The target was H/ACA ribonucleoprotein complex subunit 2.

Target sequence: MSQEAVNPKAYPLADAQLAQSIQELINQAANYKQLKKGANEATKTLNRGIAEFVVMAADAEPLEILLHLPLLAEDKNVPYVFVPSMQALGRACGVTRPVIACSVTSNEGSNLKDPINKLKIAIEKLLI

Starting nanobody, numbered sequentially along the chain: EVQLVESGGGLVQAGGSLRLSCVASGIEASTDLMAWYRQPPGNERDWVATIVRSRTLYADSVKGRFTVSRDNAKNTLYLQMNSLEPEDTATYYCWDILNGIWGQGTLVTVSS

In silico complex, binder last:
């Protein structure tokens, strides 16, 4: 198992169980076209007010390219969380490349509304 | 389209100060989501500072010496650099985070 320290600026960090639940929902969101991949796309969703929550990878290098996302999410009152691995996040997003950030987006007609709200509550508990 | 123009670079002795400017122009220009980066000669770009509306983050190497400010009326972002050291020698760029636009850069040379 890796002994590398997680960057302390990657706060809050989901534990393994929550990270798995987040990644499962991200895969569903990709199938329902409720997912935007990439730091630039996540930034746009926050500015446009369509982001339900934002997920970032704690092993992104350099991490500083993501650090505006927590600030912007707080400004917009949107939950945000780090997961440990950009490789695992990429797989959850349905791509073969690493993904360092993504955003789950709103859709009024979606069957994902309840699962999204459940995860938002779990993420919000980490931010307290 | 958004354009960024940096200025204020030059030659300064160690211990000195400079103020860099980054003027954002264009219909959707804004200084709400901006960053400063620098590229030392022969090296990759390094992050210096990020501003998100009223909040600012700094790289540890410049914290306490560099201050970011902005003038929204002029769509201008500033970088005040104090207590300059030769290691601060670099081309300094501003970056518009939302639009993904870089400026052309302004060279700062700090001599000992």
């Amino acid at each position: 198992m890796s002994q590398e320290a997680v960057n302390p600026k990657a706060y809050p960090l989901a534990d393994a169980q929550l990270a798995q639940s987040i990644q499962e929902l991200i895969n569903q969101a990709a199938n329902y076209k409720q997912l935007k991949k990439g730091a630039n796309e996540a930034t746009k969703t926050l500015n446009r007010g369509i982001a339900e929550f934002v997920v970032m990878a704690a092993d992104a290098e350099p991490l500083e390219i993501l650090l505006h996302l927590p600030l912007l999410a707080e400004d917009k009152n949107v939950p945000y969380v780090f997961v440990p691995s950009m490789q695992a996040l990429g797989r959850a997003c349905g791509v073969t490349r690493p993904v360092i950030a993504c955003s789950v987006t709103s859709n009024e007609g979606s069957n994902l509304k309840d699962p999204i709200n459940k995860l938002k509550i779990a993420i919000e508990k980490l931010l307290i | 389209e958004v354009q960024l123009v940096e200025s204020g670079g030059g030659l300064v002795q160690a211990g000195g100060s400079l103020r860099l400017s980054c003027v954002a122009s264009g219909i959707e220009a804004s200084t709400d989501l901006m960053a400063w980066y620098r590229q030392p000669p022969g090296n990759e770009r390094d992050w210096v500072a990020t501003i998100v509306r009223s909040r600012t983050l700094y790289a540890d190497s410049v914290k306490g010496r560099f201050t970011v400010s902005r003038d929204n009326a002029k769509n201008t972002l500033y970088l005040q650099m104090n207590s300059l050291e030769p290691e601060d020698t670099a081309t300094y760029y501003c970056w518009d985070i939302l639009n993904g636009i870089w400026g052309q850069g302004t060279l700062v040379t700090v001599s000992s």

All structures and outcomes here were computed predictions, and none was measured in an experiment.

The first mutant carried T31V, and its predicted hold on the target was about the same as the starting nanobody's. Neither threonine nor valine at this CDR1 position made a lasting contact with the target, which probably explains why trading a hydroxyl for a methyl mattered little. The starting sequence remained the working design.

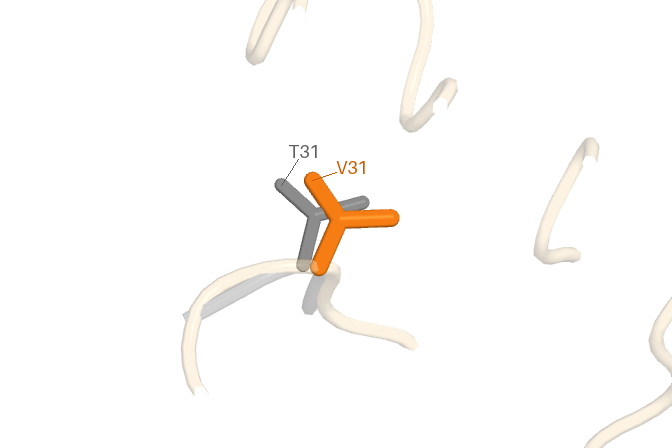
T31V, with the old side chain in gray and the new one in orange; target residues, blue in other close-ups, are too distant to be drawn. The close-ups each come from a single predicted structure, whose polar contacts are dashed; some don't hold up in repeat predictions, and the text doesn't count them.

Adding I97V in CDR3 was predicted to make binding much weaker, and it was dropped. The binder's Ile97 had packed against target His68, whereas the mutant could not be placed reliably on the target. Valine is only one carbon smaller, so this contact may depend on isoleucine's exact reach and shape.

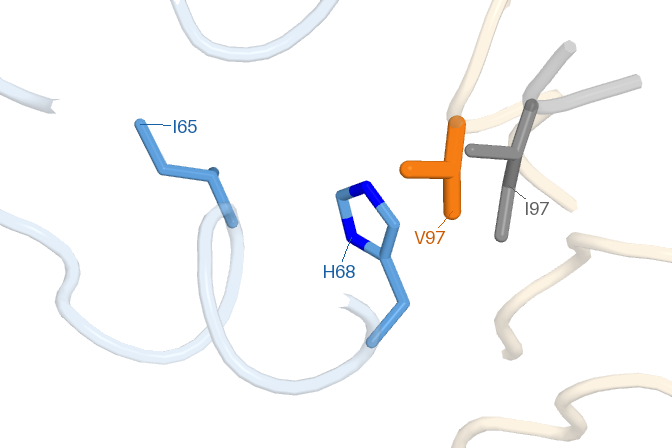
I97V beside target Ile65 and His68.

For the mutant combining T50Y and I97Y, modelled engagement of the target waned sharply. Thr50 in CDR2 and Ile97 had both rested against target His68, and no dependable binding arrangement emerged with the tyrosines. Two large rings may have crowded the histidine, though neither could be blamed individually. Neither was kept.

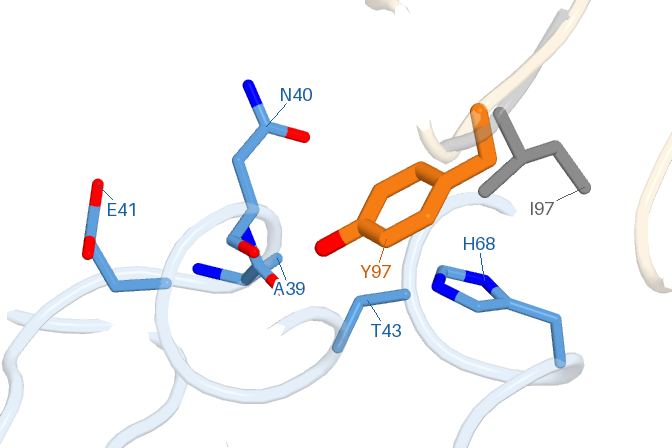
I97Y, overlaid on the working design's pose, near target Asn40, Thr43 and His68.

With L57V and I97A, predicted binding weakened, and the working design stayed as it was. Leu57 in CDR2 had lain against target Leu71, and Ile97 against target His68. Shortening both plausibly reduced the nonpolar surface buried on this helix, but the mutant's placement was too uncertain to show new contacts.

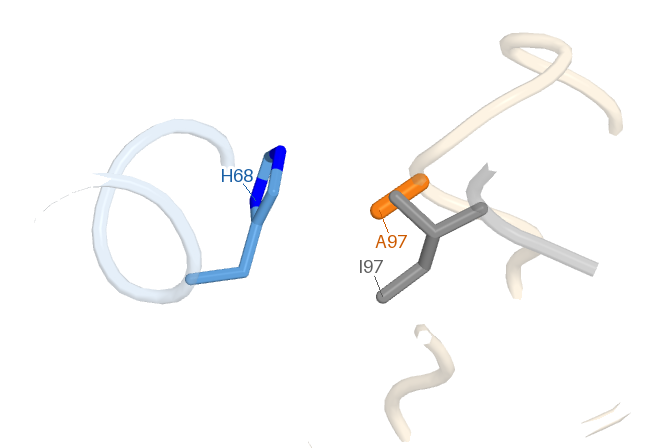
I97A beside target His68.

The next mutant paired V52R with I97S, and its computed hold was far looser. Val52 in CDR2 had nestled among target His68, Leu71 and Leu72, a largely nonpolar patch that seems a poor home for a long, charged arginine. Serine also offered much less surface to target His68 than isoleucine had. No convincing complex was obtained, and both mutations were discarded.

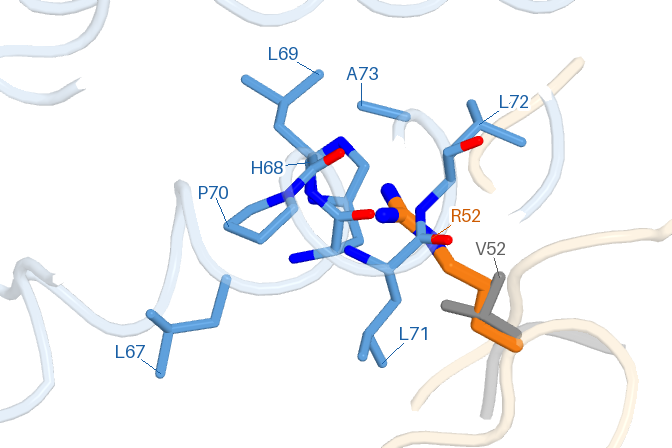
V52R, overlaid on the working design's pose, with target residues including His68, Leu71 and Leu72.

Adding E28G and S54D was expected to tighten binding, and this mutant became the working design. Position 28 in CDR1 and position 54 in CDR2 had no stable target contact before or after, so the contacts did not explain the gain.

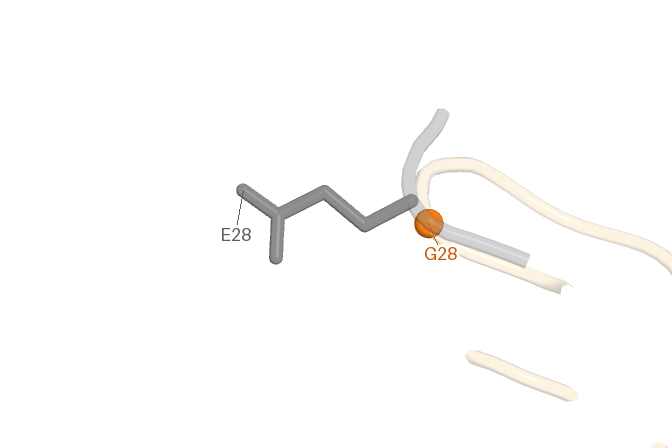
E28G, with no target residue near enough to be drawn.

Engagement by the mutant carrying R55N and L57F fell steeply in the prediction. In the working design, Arg55 of CDR2 packed against target Leu71 and formed salt bridges with Glu74 and Asp75, while the binder's Leu57 touched target Leu67 and Leu71. A short, neutral asparagine cannot make those salt bridges, and a rigid phenyl ring may have fitted the leucines poorly. The mutant had no well-defined position on the target and was set aside.

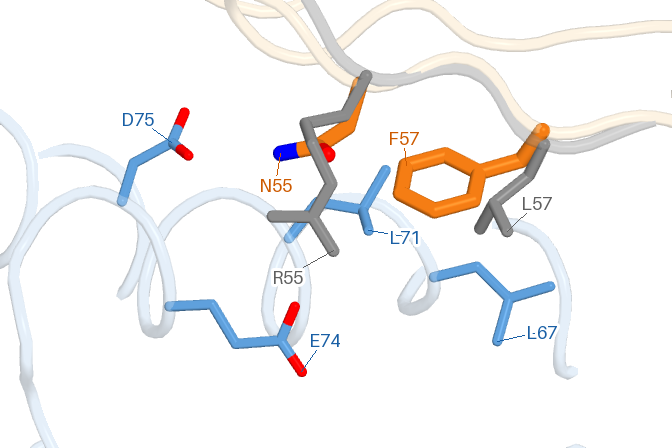
R55N and L57F, overlaid on the working design's pose, with target Leu67, Leu71, Glu74 and Asp75.

With V52M alone, predicted binding weakened greatly. Valine's packing against target His68, Leu71 and Leu72 gave way to an unreliable model. Methionine is also nonpolar, but longer and unbranched, which suggested that the site needed compactness as well as hydrophobicity. The binder kept Val52.

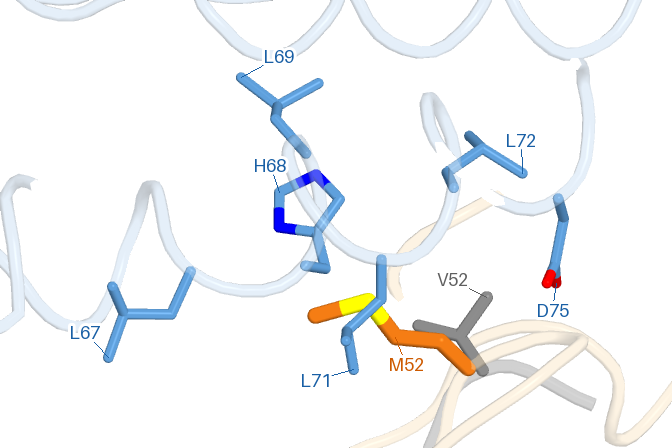
V52M, overlaid on the working design's pose, near target His68, Leu71, Leu72 and Asp75.

Another mutant combined L57V with I97H, and its modelled hold was much looser. The binder's Leu57 had reached target Leu67 and Leu71, and its Ile97 had met target His68. Valine may have fallen short, and a flat, polar histidine may have been a poor substitute for isoleucine, but no trustworthy structure was available to tell. Neither mutation went forward.

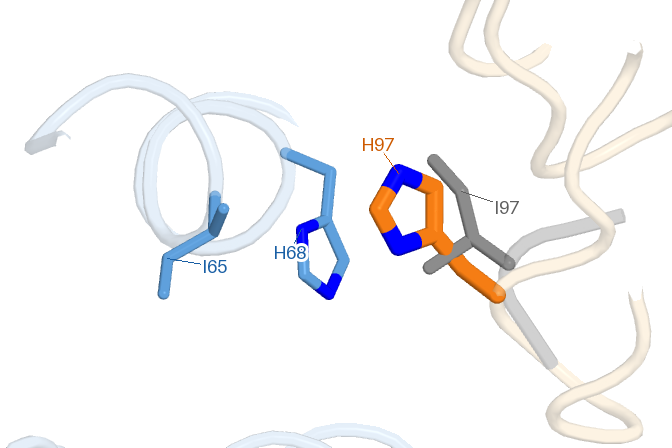
I97H beside target Ile65 and His68.

Adding L33I and R53K was predicted to make binding tighter, and both entered the working design. In CDR1, Leu33 had packed against target Leu72, and Ile33 kept that contact while also reaching target His68. In CDR2, Arg53 had by then only grazed target Asp75, whereas Lys53 packed against it and formed a salt bridge, despite the like charge of target Lys76 nearby. Fuller packing, better charge pairing or both could have produced the gain.

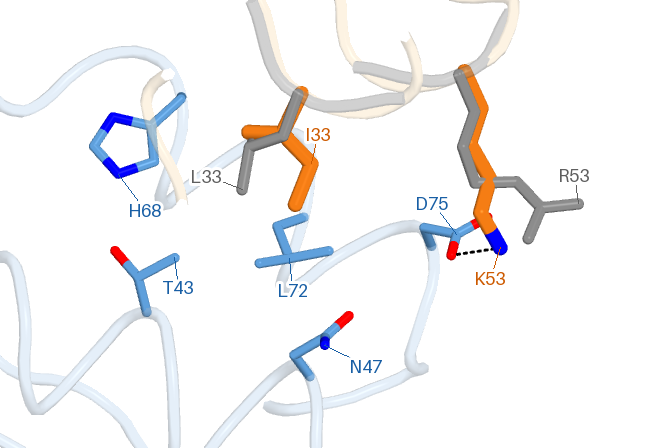
L33I and R53K with target Thr43, Asn47, His68, Leu72 and Asp75.

Computed engagement by the V52Y mutant dropped a long way, and the mutation was rejected. The binder's Val52 had still sat among target His68, Leu71 and Leu72, but with tyrosine no clear binding mode was found. As with methionine and arginine, the likely difficulty was a large side chain in a space suited to a small one.

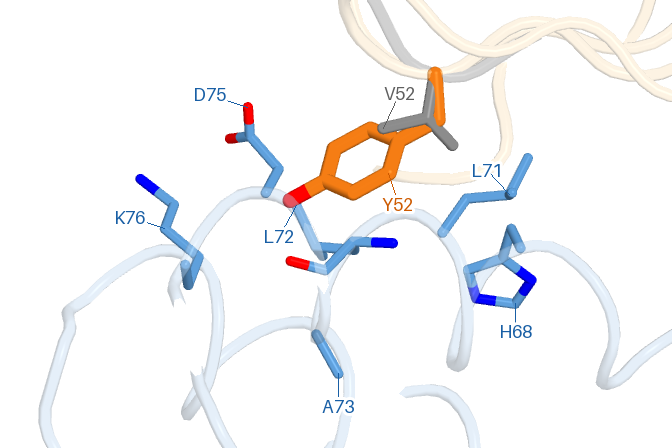
V52Y, overlaid on the working design's pose, near target His68, Leu71, Leu72 and Asp75.

With G100R, predicted binding improved, and the mutation joined the working design. Gly100 in CDR3 had made no persistent contact, and Arg100 only brushed target Asn40. Elsewhere, the binder's framework Trp47 gained packing against target Lys9, and its Arg55 against target Asp75. The benefit may therefore have come indirectly, through a small adjustment in how the nanobody sat.

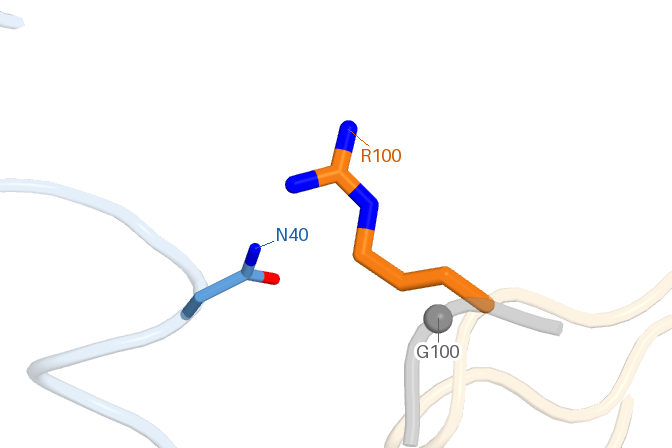
G100R beside target Asn40.

L57F and Y58P were then tried together in CDR2, and the expected hold on the target was far looser. Leu57 had been packing against target Leu67, while Tyr58 lightly touched target Lys9. Proline restricts the backbone and removes an amide hydrogen, so it may have distorted this segment, and phenylalanine may have been too bulky. The mutant could not be positioned with confidence and was not retained.

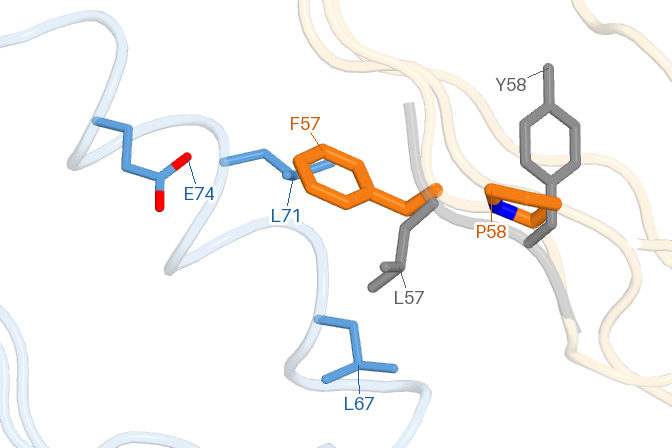
L57F and Y58P, overlaid on the working design's pose, with target Leu67, Leu71 and Glu74.

Adding L57P and R100K made modelled binding much weaker, leaving the working design unchanged. Leu57 had leaned on target Leu67 and Arg100 had just reached target Asn40, but the contacts of their replacements could not be established. Since lysine preserved the charge at a marginal contact, proline seemed the likelier cause, although neither mutation was tested alone.

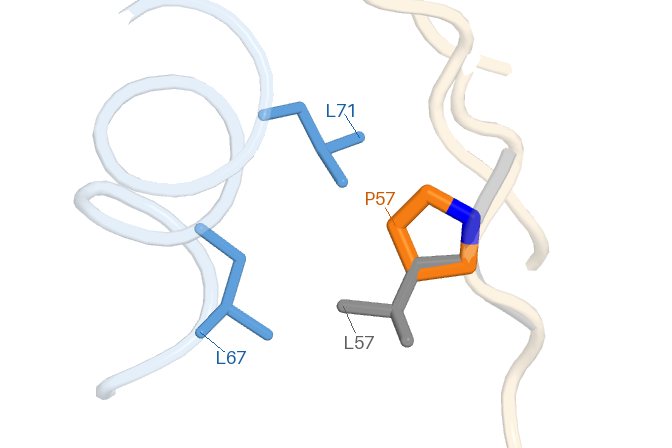
L57P, overlaid on the working design's pose, with target Leu67 and Leu71.

For the mutant with I33F and K53G, predicted engagement waned severely, and neither mutation was adopted. The binder's Ile33 had fitted against target His68 and Leu72, and its Lys53 had paired with target Asp75. Phenylalanine may have overfilled the first site, while glycine left no side chain for the salt bridge. The mutant's orientation remained unresolved.

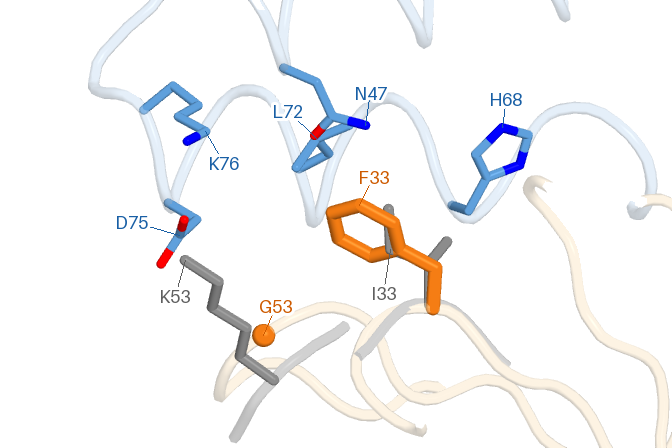
I33F and K53G, overlaid on the working design's pose, near target His68, Leu72, Asp75 and Lys76.

With I33T and V52Y, computed binding weakened greatly, and the pair was dropped. The binder's Ile33 and Val52 had shared target His68 and Leu72, and no credible complex emerged without them. V52Y had already been very unfavorable alone, so any further cost of the smaller, more polar threonine could not be judged.

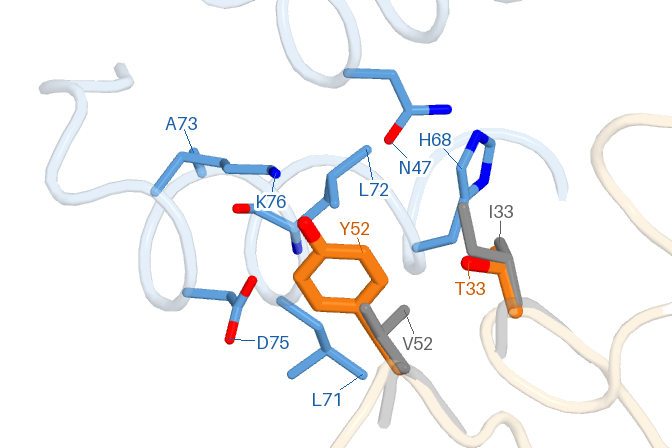
I33T and V52Y, overlaid on the working design's pose, near target Asn47, His68, Leu71 and Leu72.

The best design overall carried E28G, L33I, R53K, S54D and G100R. It was predicted to bind far better than the starting nanobody, with a confidently modelled interface.

Final sequence: EVQLVESGGGLVQAGGSLRLSCVASGIGASTDIMAWYRQPPGNERDWVATIVKDRTLYADSVKGRFTVSRDNAKNTLYLQMNSLEPEDTATYYCWDILNRIWGQGTLVTVSS

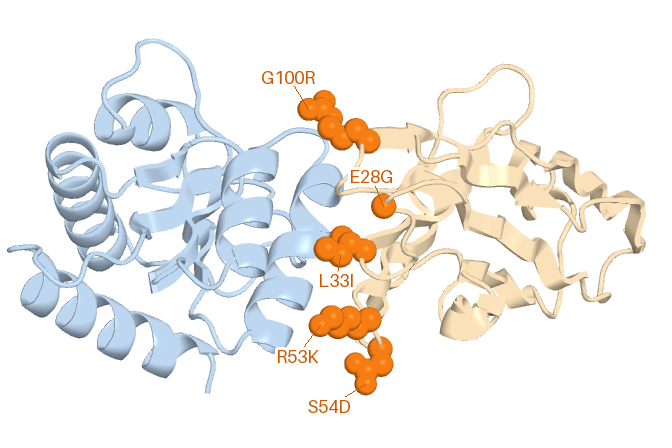
The whole final complex, with the target in pale blue, the binder in pale orange and the side chains that differ from the start as orange spheres.

The predictions favored a binder that fitted closely around the target's helical patch of Leu67, His68, Leu71 and Leu72. The binder's Ile33, Thr50, Val52 and Ile97, all compact and beta-branched, surrounded His68, with Ile33 and Val52 extending onto the neighboring leucines. Its Leu57 and Trp47 supplied nonpolar surface against target Leu67, and the tryptophan also met target Lys9 and Glu64.

Around that core, the models favored complementary charges: binder Lys53 with target Asp75, binder Arg55 with target Glu74, and framework Asp60 with target Lys9. Arginine at binder position 100 and the combination of Gly28 and Asp54 were also favored, despite little or no direct contact.

The clearest things to avoid in the binder, on these predictions, were enlarging Val52 and trimming Ile97 to valine, each very costly on its own. Other replacements of Ile97, all tested replacements of Leu57, aromatic rings at 33 or 50, proline at 58 and loss of positive charge at 53 or 55 were disfavored too, but only within double mutants, so their individual costs remained uncertain.